User: The target is a UvrD-like helicase C-terminal domain-containing protein from Actinomycetes: MAEAEPVIRAALPDANVPTSIRSTGVPVVHESVSELDSILDAWLAAHNEGIACVIGDPMFQSRPRVRSLTPELSKGLEFDLVVLIDPETFGTGIEGAVDRYVAMTRATQRLVILTSS

The starting binder is a nanobody: EVQLVESGGGLVQPGGSLRLSCAASGRTDDIKYMGWYRQAPGKGRELVAGINAGGTRPGYADSVKGRFTISRDNAKNTLYLQMNSLRPEDTAVYYCAFAKSRARAIYEEGYDYWGQGTLVTVSS

Computed backbone of the complex, before any changes:
């Protein structure tokens, strides 16, 4: 959640970022995109219920308990784990910032940000 | 204002290879994802390979995994698709497509620029 606030403020003129996003307490983890499968496998093994969502990997195929969605299609949904792939590549300007914000706020337990190296 | 031109299609025997090229012109600095789609006769378009702008995370449809390789040459502003071990079911018009948003590139409507297509025919 802290990762989303600076981007939103820069992209939204005169808008205040809601403090409830900062206060959710959802842990944010940063890793390499190479860790995607191991992170999902570990999370699925540690949790026998709950749904994960991967956002930002167009070739990722949904599987049981793991969805692959756009930020737009994730709107209004919540997931126990959200994994964002290279969120800097979601686009530039306000449209990209809104996409990053929507995607980041879908997580209820953990947000993982993966970057390519 | 980005224009994409595919080349490299043609007739090839099963088991053969072709390399498709997609030359991009115009400003591509805001492109975040690039892909190759194909459309077989009577079928819809399908994304067969995609890659991020940095060229470090290629991905493939199951039907082409291990046979096709996507790559980008940033110096030439060109996207490639190396197609090996070609099969008759790979016969299609192949299109390259560029997207400004990686997150939206799951669906063909999320791509901002498209080439005209190049025909690949795999036949003995």
């Amino acid at each position: 959640m802290a990762e989303a606030e600076p981007v939103i403020r820069a992209a939204l003129p005169d808008a205040n970022v809601p403090t409830s996003i900062r206060s959710t307490g959802v842990p944010v983890v940063h890793e390499s995109v190479s860790e995607l499968d191991s992170i999902l496998d570990a999370w699925l093994a540690a949790h026998n219920e709950g749904i994960a969502c991967v956002i930002g990997d167009p070739m990722f195929q949904s599987r049981p308990r793991v969805r692959s969605l756009t930020p737009e299609l994730s709107k209004g949904l919540e997931f126990d784990l959200v994994v964002l792939i290279d969120p800097e590549t979601f686009g530039t300007g306000i449209e990209g910032a809104v996409d990053r914000y929507v995607a980041m706020t879908r997580a209820t337990q953990r947000l993982v940000i993966l970057t390519s190296s | 204002e980005v224009q994409l031109v595919e080349s490299g299609g043609g007739l090839v025997q099963p088991g053969g290879s072709l390399r498709l090229s997609c030359a991009a012109s115009g400003r591509t600095d805001d492109i975040k994802y690039m892909g190759w789609y194909r459309q077989a006769p009577g079928k819809g378009r399908e994304l067969v390979a995609g890659i991020n702008a940095g060229g470090t995370r290629p991905g493939y449809a199951d039907s082409v995994k291990g046979r096709f390789t996507i790559s980008r040459d940033n110096a030439k502003n060109t996207l490639y698709l190396q197609m090996n071990s070609l099969r008759p079911e790979d016969t299609a018009v192949y299109y390259c497509a560029f997207a400004k948003s990686r997150a939206r590139a799951i669906y063909e409507e999320g791509y901002d620029y498209w080439g005209q297509g190049t025909l690949v025919t795999v036949s003995s």

What is the site like?

Model: The target offers nonpolar side chains such as Val33, Pro58, Met59, Pro71 and Phe90, mixed with the acidic Asp57, Asp86, Glu95 and Asp99. All structures and outcomes here are computed, not measured. Numbering is sequential along each chain, without an antibody scheme.

Each nanobody mutant is made from and compared with the reference, the best design so far. Initially that is the starting binder, which has no reliably predicted position on the target.

User: Is Ala103→Leu, in CDR3, tolerated without loss of affinity?

Model: No, predicted affinity falls, so alanine stays. Leucine adds nonpolar bulk, but neither version docks convincingly, leaving no contacts to explain the loss.

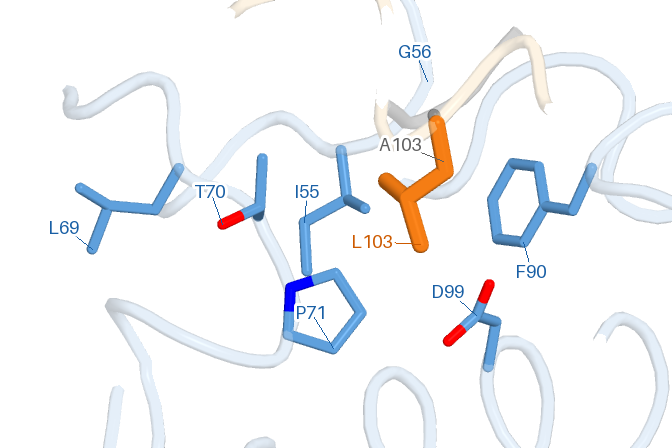
Ala103→Leu near target Pro71 and Phe90, with the old side chain gray, the new one orange and target residues blue. Here and below, any dashes link polar atoms that lie close in one sampled model; the discussion ignores those that don't recur across predictions.

User: Does Ser101→Trp, also in CDR3, make the binder stickier?

Model: No, it is predicted to be less sticky, and the reference stands. A large aromatic replaces a small polar residue, but placement remains too uncertain to say why that hurts.

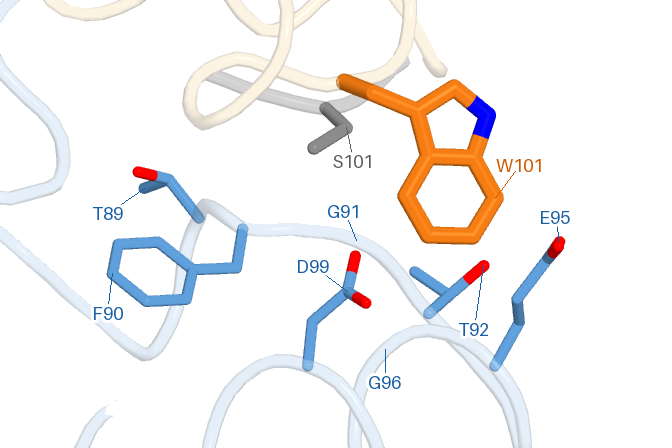
Ser101→Trp near target Thr89, Phe90 and Glu95.

User: Is Tyr33→Trp with Met34→Ser, both in CDR1, favourable for binding?

Model: Yes, the prediction is favourable, and this mutant becomes the reference. A credible complex now appears, with binder Trp33 resting against target Pro58 and Met59, plausible partners for a broad ring. Binder Ser34 makes no lasting contact, though it could affect loop shape. Neither mutation can take the credit alone.

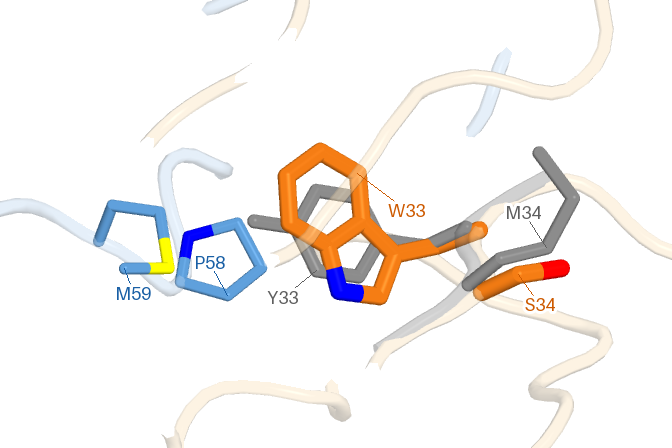
Tyr33→Trp and Met34→Ser with target Pro58 and Met59.

User: Is the CDR3 pair Arg102→Trp and Ala103→Leu tolerated?

Model: No, predicted affinity drops sharply, and both are discarded. In the reference, binder Arg102 forms a salt bridge with target Asp86 and hydrogen bonds with the backbone of target Gly56 and Thr89. Binder Ala103 nestles against target Pro71 and Phe90. The mutant has no dependable placement; lost charge, added bulk or both could be responsible.

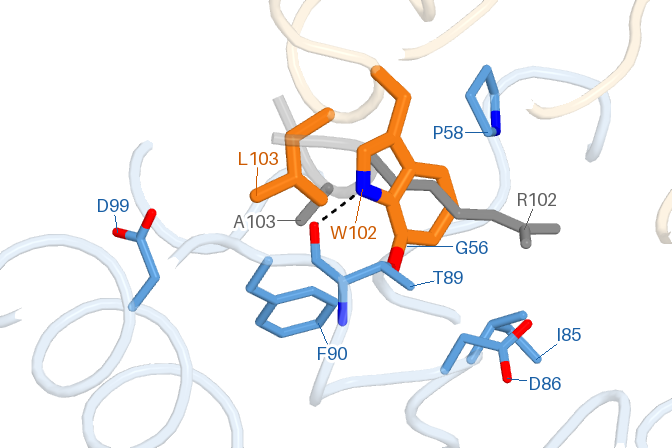
Arg102→Trp and Ala103→Leu near target Gly56, Asp86 and Phe90.

User: Do Gly59→Arg in CDR2 and Lys100→His in CDR3 make it stickier?

Model: No, it is modelled as far less sticky, so neither is kept. Binder Gly59 only grazes target Met59, and binder Lys100 skims target Thr89, Phe90 and Gly91, yet the mutant no longer docks reliably. Such faint contacts do not explain the loss or single out either mutation.

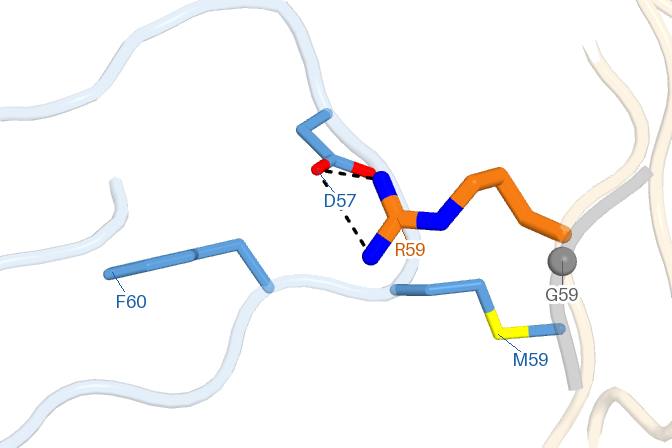
Gly59→Arg near target Asp57, Met59 and Phe60.

User: Is Arg102→Tyr on its own a favourable change?

Model: No, it is computed to be strongly unfavourable, and arginine stays. The complex becomes uncertain, as it does in the mutant carrying Trp102. Neither aromatic can replace the salt bridge to target Asp86, which suggests that arginine's charge and reach matter.

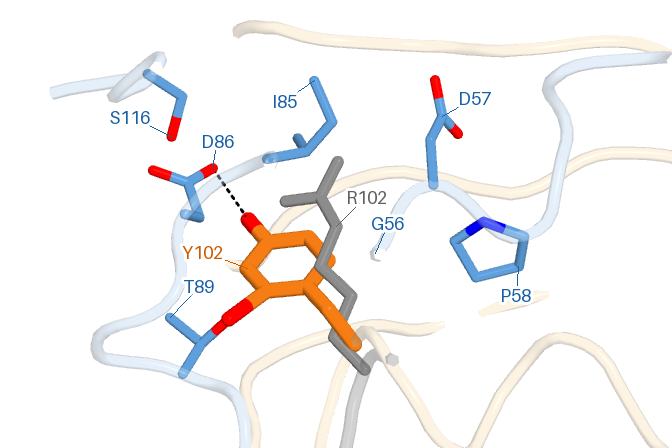
Arg102→Tyr near target Gly56, Asp86 and Thr89.

User: Is Trp33→Met tolerated without loss of affinity?

Model: No, much of the predicted affinity is lost, so tryptophan remains. The binder has no clear placement with methionine, whose flexible chain may be a poor substitute for a broad, rigid ring against target Pro58 and Met59.

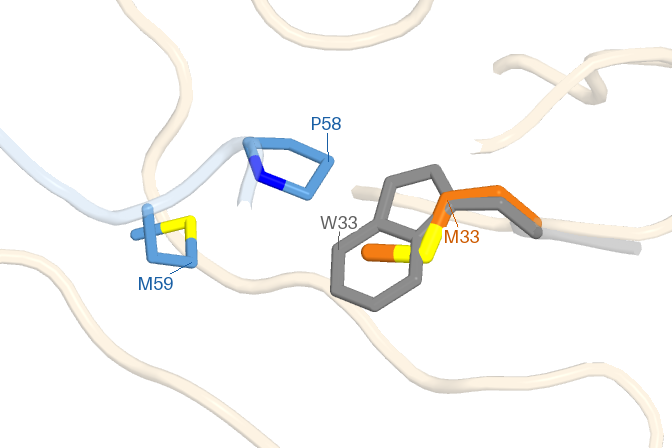
Trp33→Met beside target Pro58 and Met59.

User: Does Ala105→Val, in CDR3, make the binder stickier?

Model: No, it is predicted to be much less sticky and is set aside. The binder's alanine lies against target Pro58, whereas valine yields no trustworthy complex. There may be no room for a branched side chain.

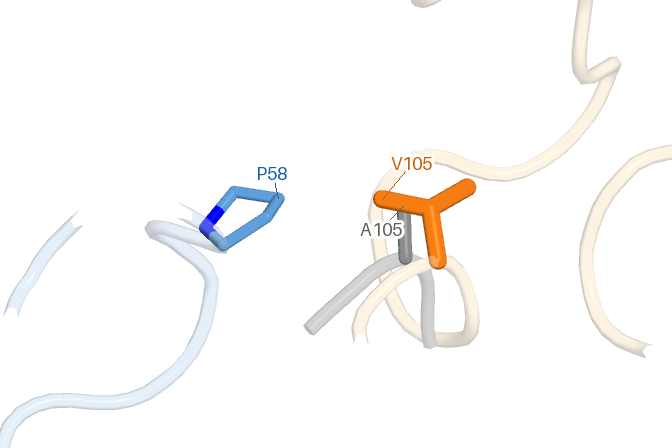
Ala105→Val beside target Pro58.

User: Is Ile106→Tyr, next along CDR3, favourable?

Model: Yes, strongly favourable in the prediction, making this the new reference. Isoleucine contacts target Pro58, Leu69 and Thr70. Tyrosine keeps those partners, adds target Asp57, and hydrogen bonds to the target backbone at Gly56, Asp57 and Leu69. Its ring probably preserves the packing while its hydroxyl reaches polar backbone groups. The gain comes despite binder Arg102 and Ala105 losing touch with target Pro58; Arg102 also now presses against target Asp86.

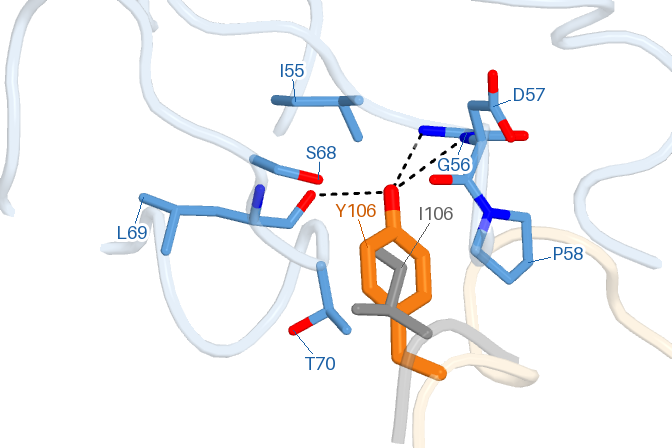
Ile106→Tyr among target Gly56, Asp57, Pro58 and Leu69.

User: Is Arg57→Tyr, in CDR2, tolerated?

Model: Yes, and predicted affinity even improves, so the reference takes this mutation. Arginine contacts only target Val33. Tyrosine also lies against target Ile85 and Asp57 and hydrogen bonds to the latter, although binder Trp33 loses target Met59. A ring with a polar tip seems to suit this partly nonpolar, partly acidic patch.

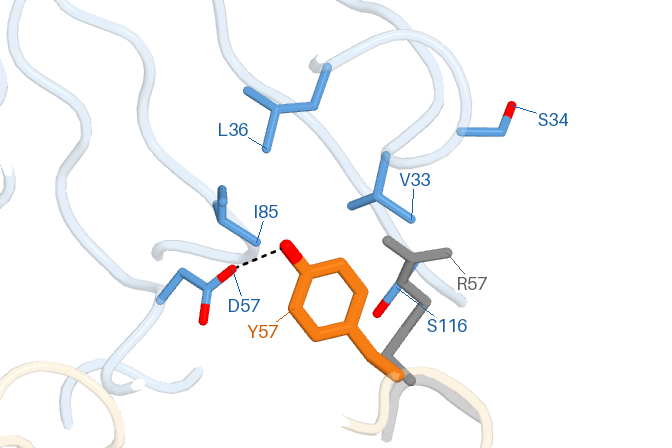
Arg57→Tyr near target Val33, Asp57 and Ile85.

User: Does Gly110→Tyr, in CDR3, make it stickier?

Model: No, it is modelled as about equally sticky, and the reference is unchanged. Neither residue engages the target consistently. Elsewhere, binder Thr56 gains a hydrogen bond to target Ser116, and binder Arg102 rearranges its contacts around target Gly56, Thr89 and Phe90, with no evident net benefit.

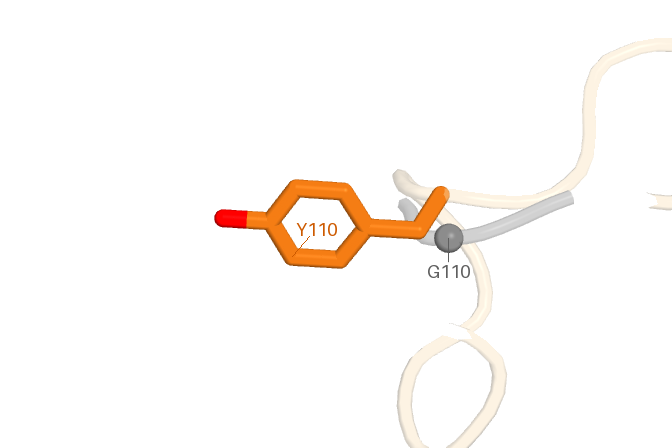
Gly110→Tyr, with no target residue close enough to draw.

User: Is Gly50→Leu, in CDR2, a favourable change?

Model: No, it is predicted to be highly unfavourable, so glycine stays. Binder Gly50 just brushes target Met59, and with leucine the docking becomes unreliable. A side chain here may crowd the interface or disturb the binder's own structure.

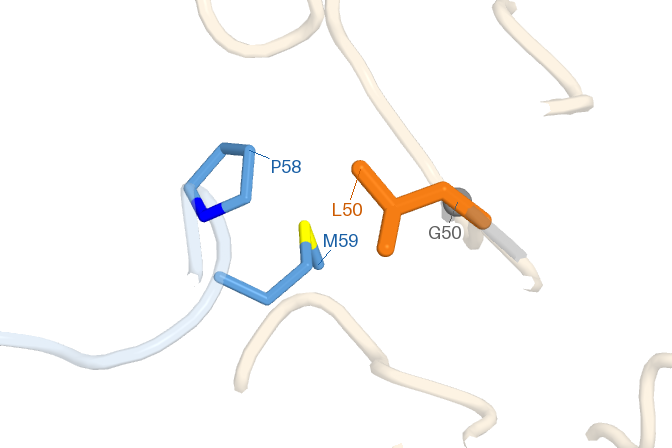
Gly50→Leu near target Pro58 and Met59.

User: Is Ala103→His tolerated without loss of affinity?

Model: No, computed affinity falls steeply, and alanine is retained. Histidine still meets target Pro71 and Phe90, adding hydrogen bonds to target Asp99 and the Phe90 backbone, while binder Arg102 and Ala105 regain target Pro58. However, binder Ser101 loses its hydrogen bond to target Phe90, binder Lys32 leaves target Thr89, and binder Arg102 no longer packs against target Gly56.

These trades do not readily explain so large a loss. Since leucine also fares worse here, the position may need a small residue.

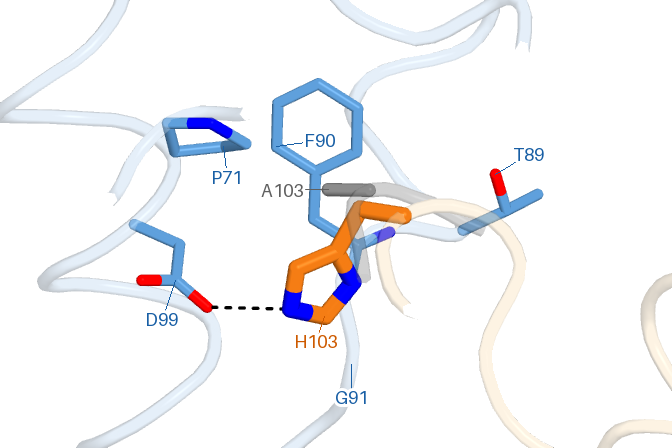
Ala103→His near target Pro71, Phe90 and Asp99.

User: Does Gly50→Met make the binder stickier?

Model: No, it is expected to be far less sticky and is not kept. Glycine's light touch on target Met59 gives way to an uncertain complex. Flexible methionine fares like branched leucine, suggesting that bulk, or the loss of glycine's backbone freedom, is the problem.

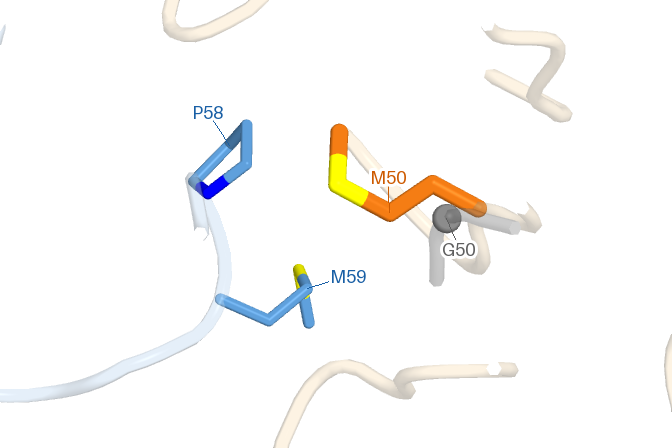
Gly50→Met near target Pro58 and Met59.

User: Is Trp33→Ile favourable for binding?

Model: No, the prediction is unfavourable, and the reference holds. Isoleucine still touches target Pro58, and binder Thr56 and Ala103 gain contacts. But binder Arg102 loses its salt bridge to target Asp86, and binder Arg104 stops packing against target Glu95. Tryptophan may help seat the binder so that CDR3 meets those acids.

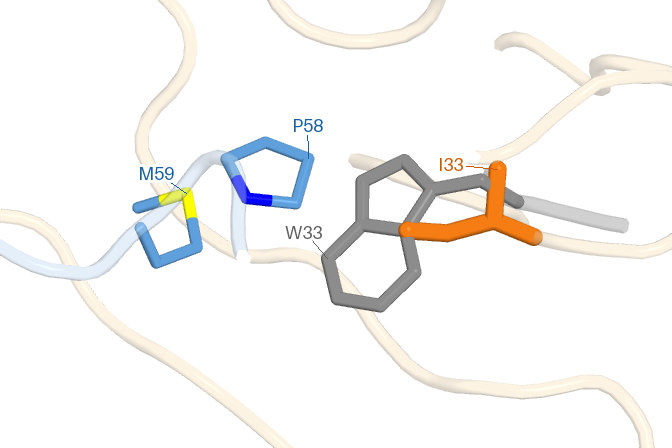
Trp33→Ile beside target Pro58 and Met59.

User: Which design is best overall?

Model: The one carrying Tyr33→Trp, Met34→Ser, Arg57→Tyr and Ile106→Tyr, which has a confidently modelled interface and far better predicted binding than the start: EVQLVESGGGLVQPGGSLRLSCAASGRTDDIKWSGWYRQAPGKGRELVAGINAGGTYPGYADSVKGRFTISRDNAKNTLYLQMNSLRPEDTAVYYCAFAKSRARAYYEEGYDYWGQGTLVTVSS

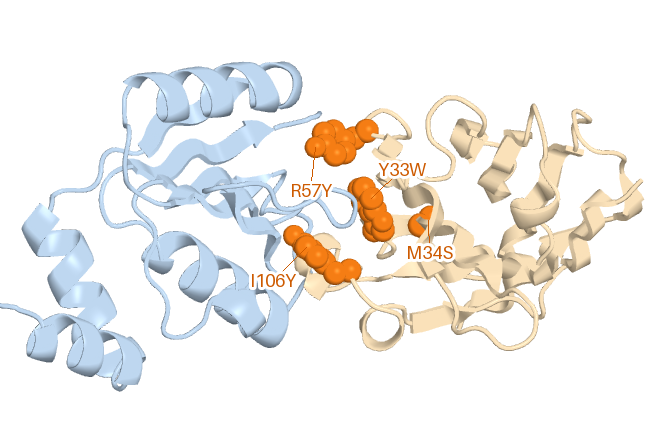
The final complex, with the target pale blue, the binder pale orange and side chains that differ from the start as orange spheres.

User: What does this target want from a binder?

Model: The predictions favour aromatics at particular binder positions: Tyr106 to hydrogen bond with the target backbone at Gly56, Asp57 and Leu69; Tyr57 against target Val33, Asp57 and Ile85; and Trp33 on target Pro58.

They also favour positive charge facing the acids, with binder Arg102 at target Asp86. Binder Arg104 pairs with target Glu95 and Asp99, and binder Leu47 and Tyr107 cover target Met59 and Leu73 respectively, though no mutant tests these three positions.

Between the larger side chains, the predictions favour keeping binder Gly50, Ser101, Ala103 and Ala105 small. They argue against replacing Arg102 with an aromatic, swapping Trp33 for an aliphatic residue, or enlarging those small positions, even when doing so adds hydrogen bonds.